The surface this nanobody covered on the DUF222 domain-containing protein from Microbacterium was mostly helical. Leucines, alanines, a valine and a phenylalanine formed a nonpolar stretch, interspersed with threonines and other polar residues, and a loop ending in tryptophan completed the site.

The target sequence was: MTTIDQRCADILAPATELLAATVSAGFNQTGIPSALEAARELRAVLAQGTDGISSDTYLDWHATADDMLESMIRELEQGDPVAARKILTDPRLGLHKLTIACAGMPGW

The starting nanobody was: DVQLVESGGGLVQPGGSLRLSCAASESISRFFFMAWYRQGPGEQRELVAVIINGDITIYADSVKGRFTISRDNAKNMVYLLMSNLRPEDTAVYYCNRLGDGPWGQGTQVTVSS

Here is the predicted structure of the unmutated complex.
Amino acid sequence: MTTIDQRCADILAPATELLAATVSAGFNQTGIPSALEAARELRAVLAQGTDGISSDTYLDWHATADDMLESMIRELEQGDPVAARKILTDPRLGLHKLTIACAGMPGW
Amino acid sequence: DVQLVESGGGLVQPGGSLRLSCAASESISRFFFMAWYRQGPGEQRELVAVIINGDITIYADSVKGRFTISRDNAKNMVYLLMSNLRPEDTAVYYCNRLGDGPWGQGTQVTVSS
Repeated sequence: MTTIDQRCADILAPATELLAATVSAGFNQTGIPSALEAARELRAVLAQGTDGISSDTYLDWHATADDMLESMIRELEQGDPVAARKILTDPRLGLHKLTIACAGMPGW
Repeated sequence: DVQLVESGGGLVQPGGSLRLSCAASESISRFFFMAWYRQGPGEQRELVAVIINGDITIYADSVKGRFTISRDNAKNMVYLLMSNLRPEDTAVYYCNRLGDGPWGQGTQVTVSS
């Protein structure tokens, strides 16, 4: 059973690493392995499920987040980190709702 | 709906410096990431600098070492300090939440000898 506070704390490091590595990889390609690792780590946190989480904004994000990460991983494996970044930063499907759901919590 | 207003652009000679400012209509302490983009004549808008909460900064290779992104949460401002400017830096510069519209009008930077 996980609260929204605990989920935001667990997601902070892999989400931060994913964003930083994906942006970096878009500029110089050398960050693709780090971005793939961060995406897989974030998927592992999501795989723990949503039992105990009551935030509607988070749950809306969570419902499609794994599909978004799978799409990013596909683009990164194909050597297109700019496409991966555009997926990650899409205002509807990317990190935006997560950053809203976790806003004001430590590190967010 | 957050409004972002860019300023500080102008005409400079190669090698010159400018500091761009981005004023936000809401507290920027709530934004996990902020970015500067630029769009040159006939070009697509491109990402040049990102600042992530915890003050992690990332730059395009073309500006690394010359540009510095920063923020001042108390003043509700994001900055782009540009030094050693080159003609290819000529563009309209925009701040944004990493491509999360809407976009402001931007601020024109022109580097010309």

Structures and binding changes alike were computed, not measured in the lab. Residues are numbered sequentially along each chain, without an antibody numbering scheme.

At the start, Phe32 in the binder's CDR1 loop lay against target Leu12, Thr16, Leu19, Thr99 and Trp108, with binder Phe33 beside it. In CDR2, Val50, Ile52 and Ile58 covered the target helix from Leu19 to Phe27, while framework residues Leu47 and Ala60 also met that phenylalanine. From CDR3, Leu98 touched target Leu19 and Thr89, and Arg97 and Asp100 supplied hydrogen bonds. Each mutant was made from, and compared with, the best design so far, called the parent sequence.

The first mutant, p.Ile52Gln in CDR2, was predicted to bind far worse. Isoleucine had rested on target Leu19 and Ala20, whereas glutamine formed a hydrogen bond to target Thr16. The nanobody shifted, and its Phe32, Leu47 and Val50 all gave up nonpolar contacts. The new bond was apparently a poor exchange for the hydrophobic fit.

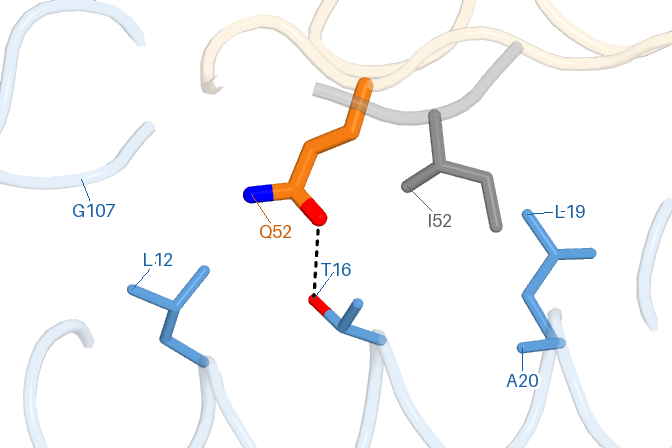
The p.Ile52Gln site, with the old side chain in gray, the new one in orange and target residues, including Thr16, Leu19 and Ala20, in blue. The close-ups each come from a single predicted structure, whose polar contacts are dashed; the description keeps to bonds found in a majority of the models.

Combining p.Asn53His, p.Ile58Tyr and p.Tyr59Thr in CDR2 made predicted binding much weaker. Histidine lost the hydrogen bond from Asn53 to the backbone of target Gly107. Ile58 had spanned target Ala20, Val23, Ser24 and Phe27, but tyrosine sat on Thr16 and Ala20 in a displaced pose. Position 59 also lost its faint touch on target Phe27.

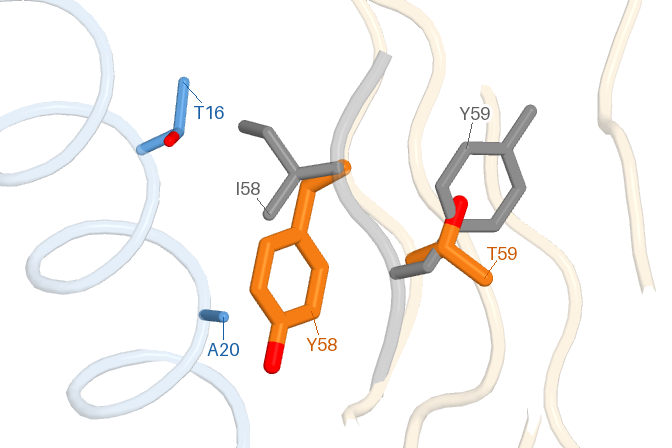
The p.Ile58Tyr and p.Tyr59Thr mutations with target Thr16 and Ala20, the old binder overlaid on the new pose.

The mutant carrying p.Ile56Thr in CDR2 with p.Leu98Glu and p.Asp100Glu in CDR3 was predicted to bind worse. Position 56 stayed at the fringe of the interface. Glu98 left target Leu19 and only grazed Thr89, while Glu100 lost the hydrogen bond to target His96. Putting a charge where leucine had met a nonpolar surface was a plausible cost, though it was not tested alone.

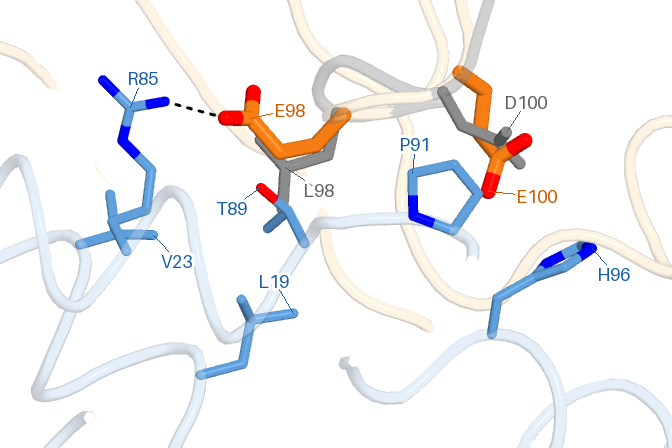
The p.Leu98Glu and p.Asp100Glu mutations with target residues including Leu19, Thr89 and His96.

With p.Ile52Thr alone, predicted binding was far weaker. Threonine let go of target Leu19 and Ala20 and merely brushed Gly107. The pose moved, giving binder Asp100 a salt bridge to target Arg85 but taking binder Phe32 off target Thr16 and Leu19. Threonine branches as isoleucine does, so branching alone seemed insufficient here.

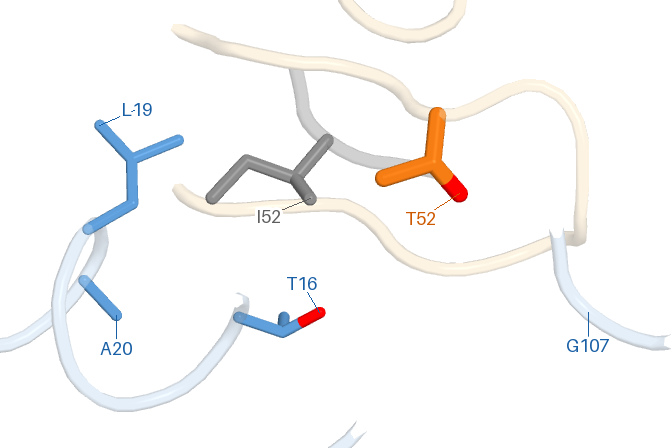
The p.Ile52Thr site with target Thr16, Leu19, Ala20 and Gly107.

The CDR2 combination p.Asn53Lys, p.Ile58Tyr and p.Tyr59Val was predicted to bind much worse. Lysine leaned on target Trp108 in place of the bond to Gly107, tyrosine kept target Val23, Ser24 and Phe27 but missed Ala20, and valine made no lasting contact. Binder Phe32 also came away from target Leu12 and Thr16. The missing bond or the bulk at 58 could have been responsible.

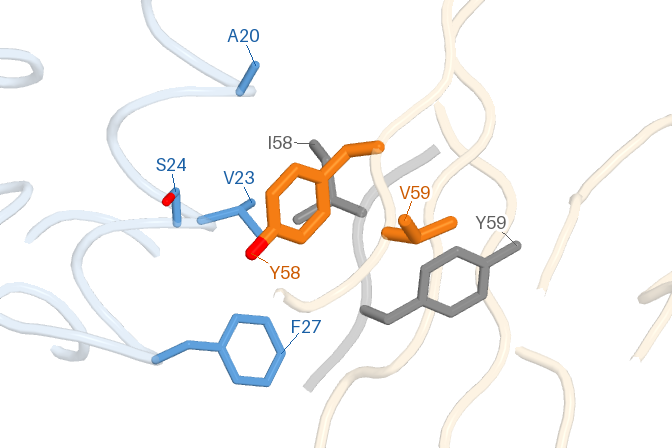
The p.Ile58Tyr and p.Tyr59Val mutations with target Ala20, Val23, Ser24 and Phe27.

In CDR1, p.Phe33Thr was predicted to bind better and became the parent sequence. Phenylalanine had touched target Leu19 and Thr99, and threonine kept only Leu19. Binder Phe32 lost target Thr16, and binder Asp100 lost its bond to target His96. These losses did not explain the gain, although the large ring may have been crowded.

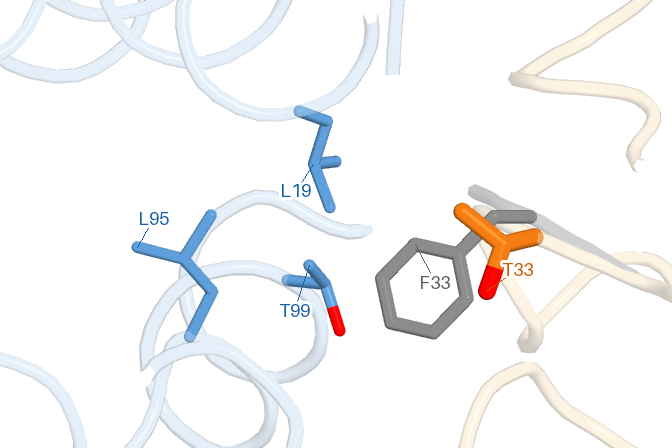
The p.Phe33Thr site with target Leu19, Leu95 and Thr99.

Adding p.Thr33Asn, p.Gly54Arg and p.Asp100Gly, one in each CDR, strengthened predicted binding, and all were carried forward. Asn33 still met target Leu19, Arg54 reached lightly toward target Gly107 and Trp108, and position 100 had no stable contact before or after. Binder Phe32 regained target Thr16, and binder Arg97 settled against target His96. No single mutation could be given the credit.

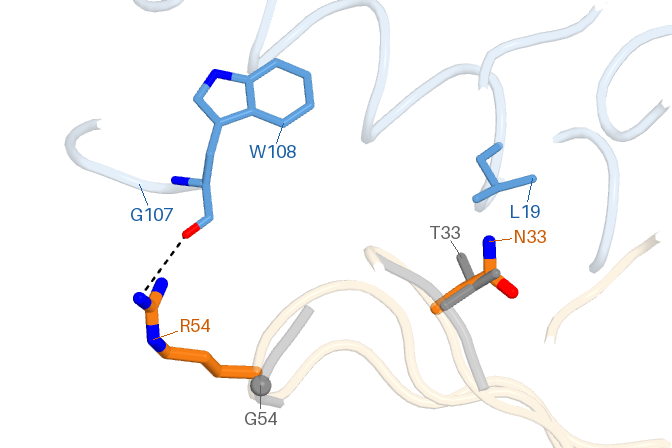
The p.Thr33Asn and p.Gly54Arg mutations with target Leu19, Gly107 and Trp108.

The CDR1 mutation p.Phe32Thr weakened predicted binding. The ring had bridged target Leu12, Thr16, Leu19, Thr99 and Trp108, and threonine held on to none of them, probably because it was too short. The hydrogen bond from binder Asn53 to target Gly107 disappeared too, suggesting that the ring helped seat the neighboring loop.

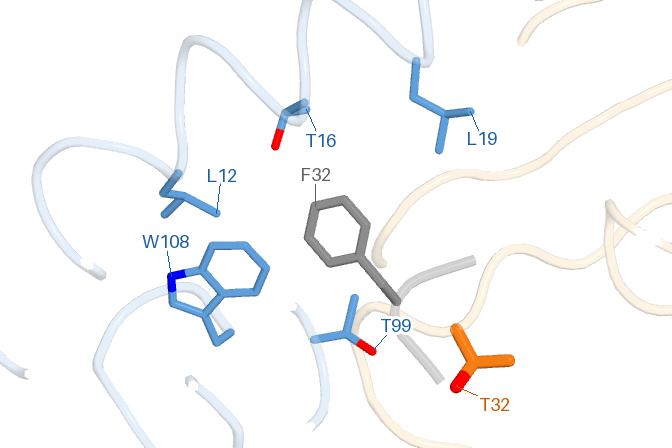
The p.Phe32Thr site with target Leu12, Thr16, Leu19, Thr99 and Trp108.

A mutant with p.Asn33Leu, p.Asn53Leu and p.Gly99Ser was predicted to bind far worse. Binder positions 33 and 99 kept much the same contacts, but Leu53 only skimmed the target. A leucine side chain cannot hydrogen bond to the backbone of target Gly107, which may account for part of the drop. Binder Phe32 also lost target Thr16, and binder Leu98 lost target Thr89.

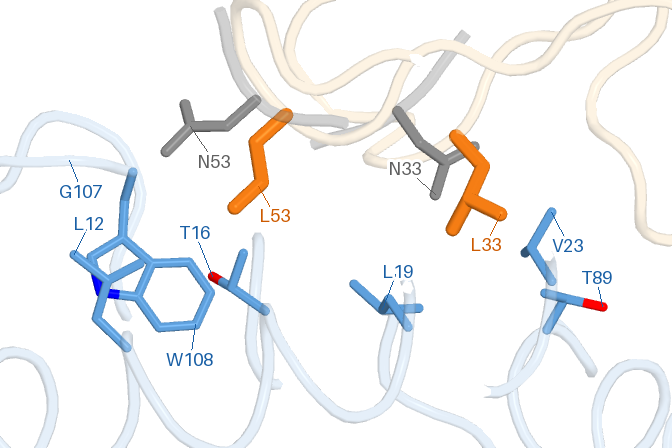
The p.Asn53Leu and p.Asn33Leu mutations with target residues including Thr16, Leu19, Gly107 and Trp108.

Together, p.Ile56Thr, p.Ile58Val and p.Gly99Asn gave stronger predicted binding and a new parent sequence. Thr56 rested on target Thr16, which isoleucine had only grazed, and the smaller Val58 covered the same residues as Ile58. In CDR3, Asn99 lay against target Thr89 and hydrogen bonded to the backbone of target Lys86. Binder Phe32 meanwhile traded target Leu12 for Ala15 and Leu95. The added polar anchor probably helped, but its share was not isolated.

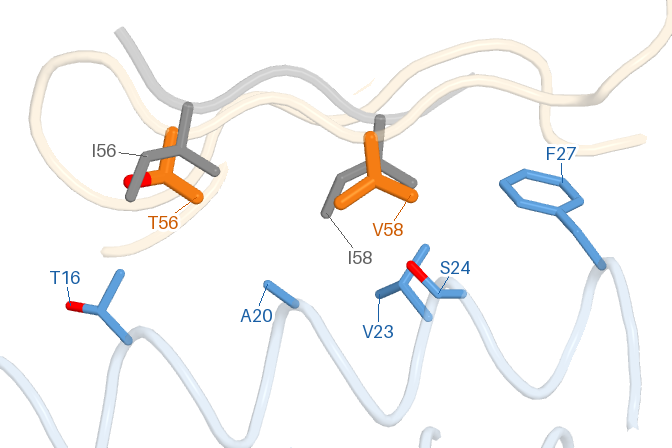
The p.Ile58Val and p.Ile56Thr mutations with target Thr16, Ala20, Val23, Ser24 and Phe27.

With p.Ile52Val, predicted binding was essentially unchanged, and the parent sequence kept isoleucine. Both side chains contacted target Thr16, Leu19 and Ala20. Valine has nearly the shape of threonine, with a methyl in place of the hydroxyl, so their different outcomes pointed to a need for nonpolar chemistry, although they were tried in different parent sequences.

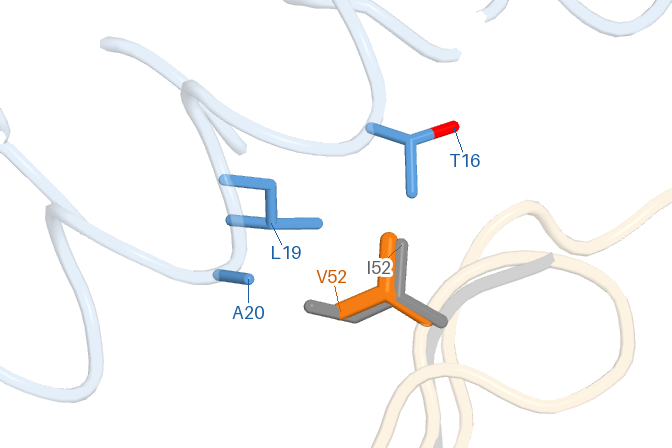
The p.Ile52Val site with target Thr16, Leu19 and Ala20.

The set p.Val58Ile, p.Leu98Ile and p.Asn99Gly was predicted to bind worse. Position 58 kept its partners, while Ile98 held target Arg85 and Thr89 but no longer reached Leu19. Glycine at 99 gave up the bond to target Lys86. The contacts thus implicated CDR3 more than position 58.

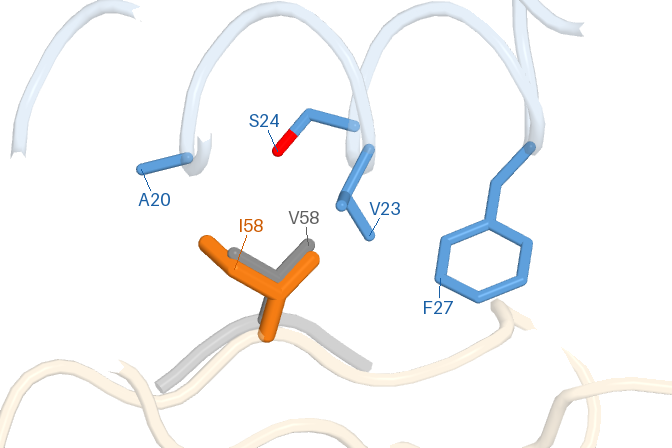
The p.Val58Ile site with target Ala20, Val23, Ser24 and Phe27.

Introducing p.Arg30Phe, p.Arg54Gly and p.Arg97Tyr led to weaker predicted binding. In the parent sequence, Arg54 by now lay on target Gly107 and hydrogen bonded to the backbone of Trp108, whereas glycine scarcely reached that loop. The aromatics at binder positions 30 and 97 found no stable partners where the arginines had been marginal. Binder Asn99 also lost its bond to target Lys86, so the cost may have been shared across loops.

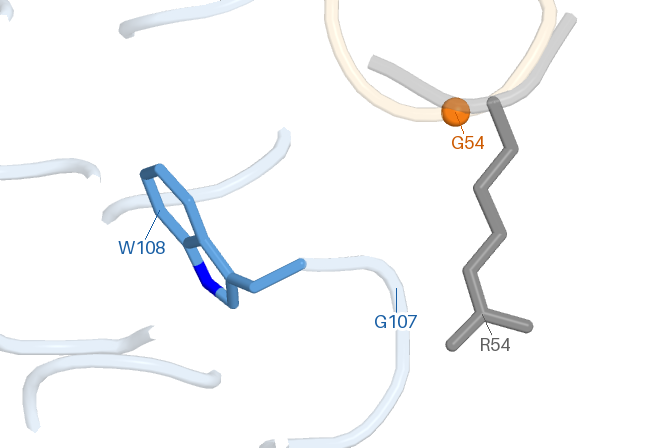
The p.Arg54Gly site with target Gly107 and Trp108.

The mutant combining p.Phe32Leu, p.Ile52Ala and p.Arg54Ser was predicted to bind far worse. Leu32 retained target Leu19, Leu95 and Thr99 but not Ala15, Thr16 or Trp108. Ala52 and Ser54 made only glancing contacts, and binder Thr56 left target Thr16. Shrinking these side chains together probably left the interface underfilled.

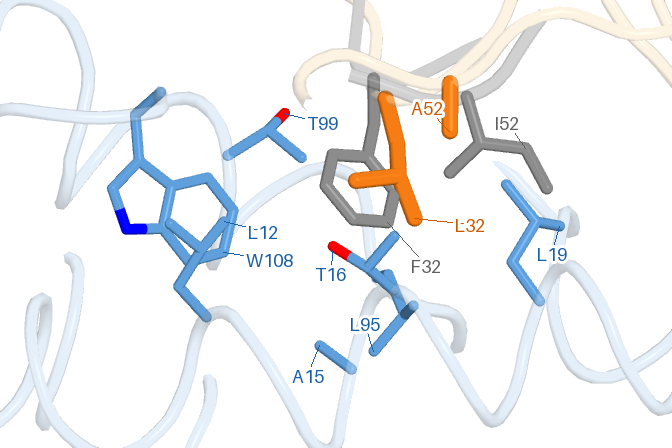
The p.Phe32Leu and p.Ile52Ala mutations with target residues including Ala15, Thr16, Leu19, Leu95 and Trp108.

For p.Ile52Pro, predicted binding was much weaker. Proline stayed on target Leu19 and Ala20 but lost Thr16, and binder Asn99 switched its hydrogen bond from the backbone of target Lys86 to that of Thr89. Such modest changes hardly explained so large a drop. Proline restricts the backbone and lacks an amide hydrogen, so it may have strained CDR2.

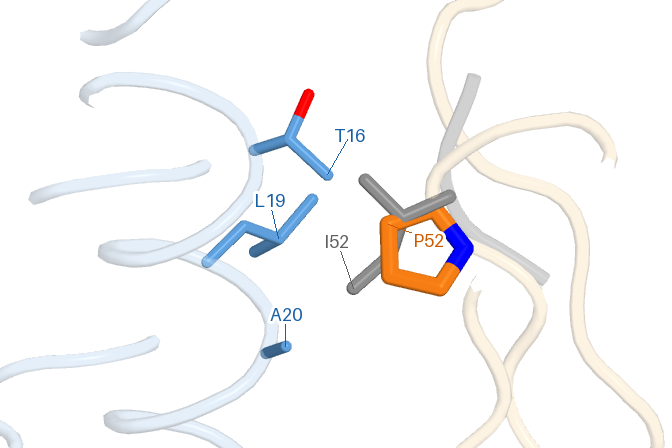
The p.Ile52Pro site with target Thr16, Leu19 and Ala20.

With p.Phe31Asp, p.Asn33Ser and p.Ile52Thr, the nanobody was predicted to bind far worse. Position 31 remained peripheral, Ser33 hardly reached target Leu19, and Thr52 kept that leucine but lost target Thr16 and Ala20. The pose shifted, pulling binder Phe32 off target Ala15, Thr16 and Leu19. This resembled p.Ile52Thr alone, making that mutation a likely contributor.

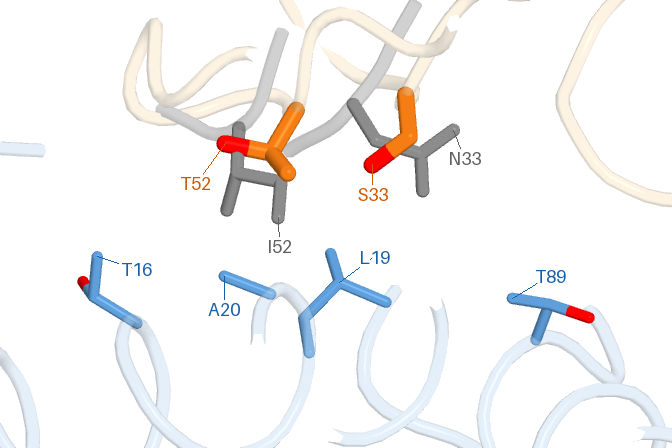
The p.Ile52Thr and p.Asn33Ser mutations with target Thr16, Leu19, Ala20 and Thr89.

The combination p.Thr56Leu, p.Tyr59Phe and p.Arg97His gave weaker predicted binding. Leu56 added target Ala20 to its contact with Thr16, Phe59 stayed marginal, and His97 made no lasting contact. Binder Leu98 gained a backbone hydrogen bond to target Thr89, but binder Asn99 lost its hold on target Lys86 and Thr89, and binder Val50 left target Val23. The losses apparently outweighed the gains.

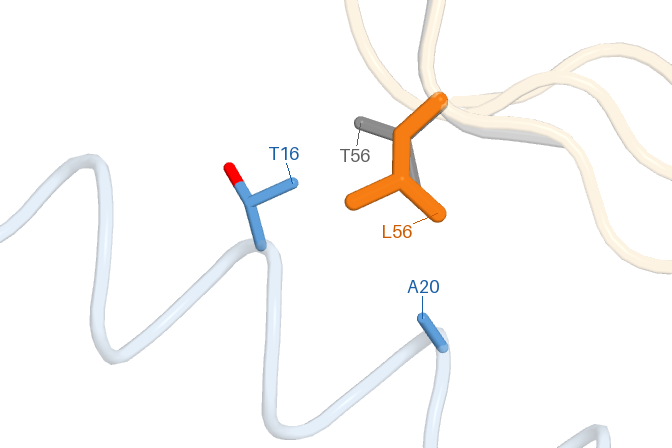
The p.Thr56Leu site with target Thr16 and Ala20.

A mutant bearing p.Asn33Arg, p.Val58Phe and p.Leu98Phe was predicted to bind much worse. It could not be placed reliably on the target, so there were no new contacts to interpret. In the parent sequence, Asn33 and Leu98 both met target Leu19 and Val58 lay along the same helix, so enlarging them all may have overfilled the interface.

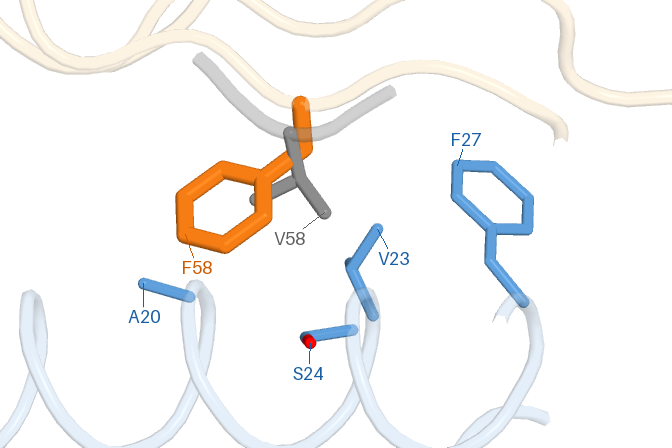
The p.Val58Phe site with target Ala20, Val23, Ser24 and Phe27.

The best design overall carried p.Phe33Asn, p.Gly54Arg, p.Ile56Thr, p.Ile58Val, p.Gly99Asn and p.Asp100Gly. It was predicted to bind far better than the starting nanobody, and its interface was modelled with confidence.

Its sequence was: DVQLVESGGGLVQPGGSLRLSCAASESISRFFNMAWYRQGPGEQRELVAVIINRDTTVYADSVKGRFTISRDNAKNMVYLLMSNLRPEDTAVYYCNRLNGGPWGQGTQVTVSS

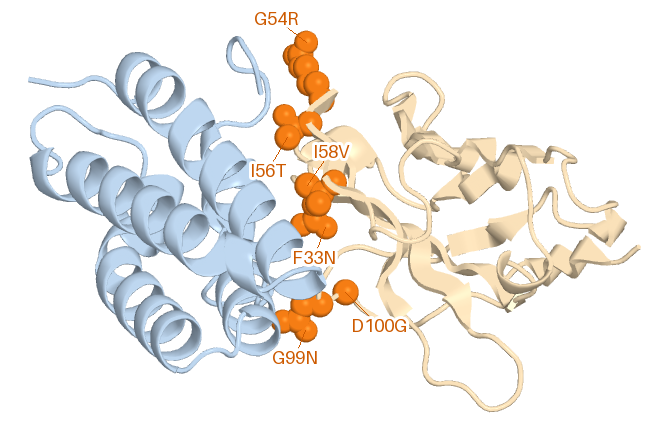
The whole final complex, with the target in pale blue, the binder in pale orange and side chains that differ from the start as orange spheres.

Against this target, the predictions favored a hydrophobic center around its Thr16, Leu19 and Ala20. That meant a broad aromatic ring at binder position 32 and a branched nonpolar side chain, isoleucine or valine, at 52. Position 33 did better with a compact residue, threonine or asparagine, than with phenylalanine. On the less direct evidence of combined mutations, they also favored a small aliphatic residue at binder position 58, facing target Val23 and Phe27, and leucine at binder position 98.

Around that center, the favored design used polar residues to hydrogen bond with the target's backbone: binder Asn53 to target Gly107, binder Arg54 to target Trp108 and binder Asn99 to target Lys86, though none was varied alone. The predictions argued most clearly against a polar residue or proline at binder position 52 and a small side chain at 32. More tentatively, they disfavored aromatics at 58, a charge at 98 and replacing the asparagine at 53.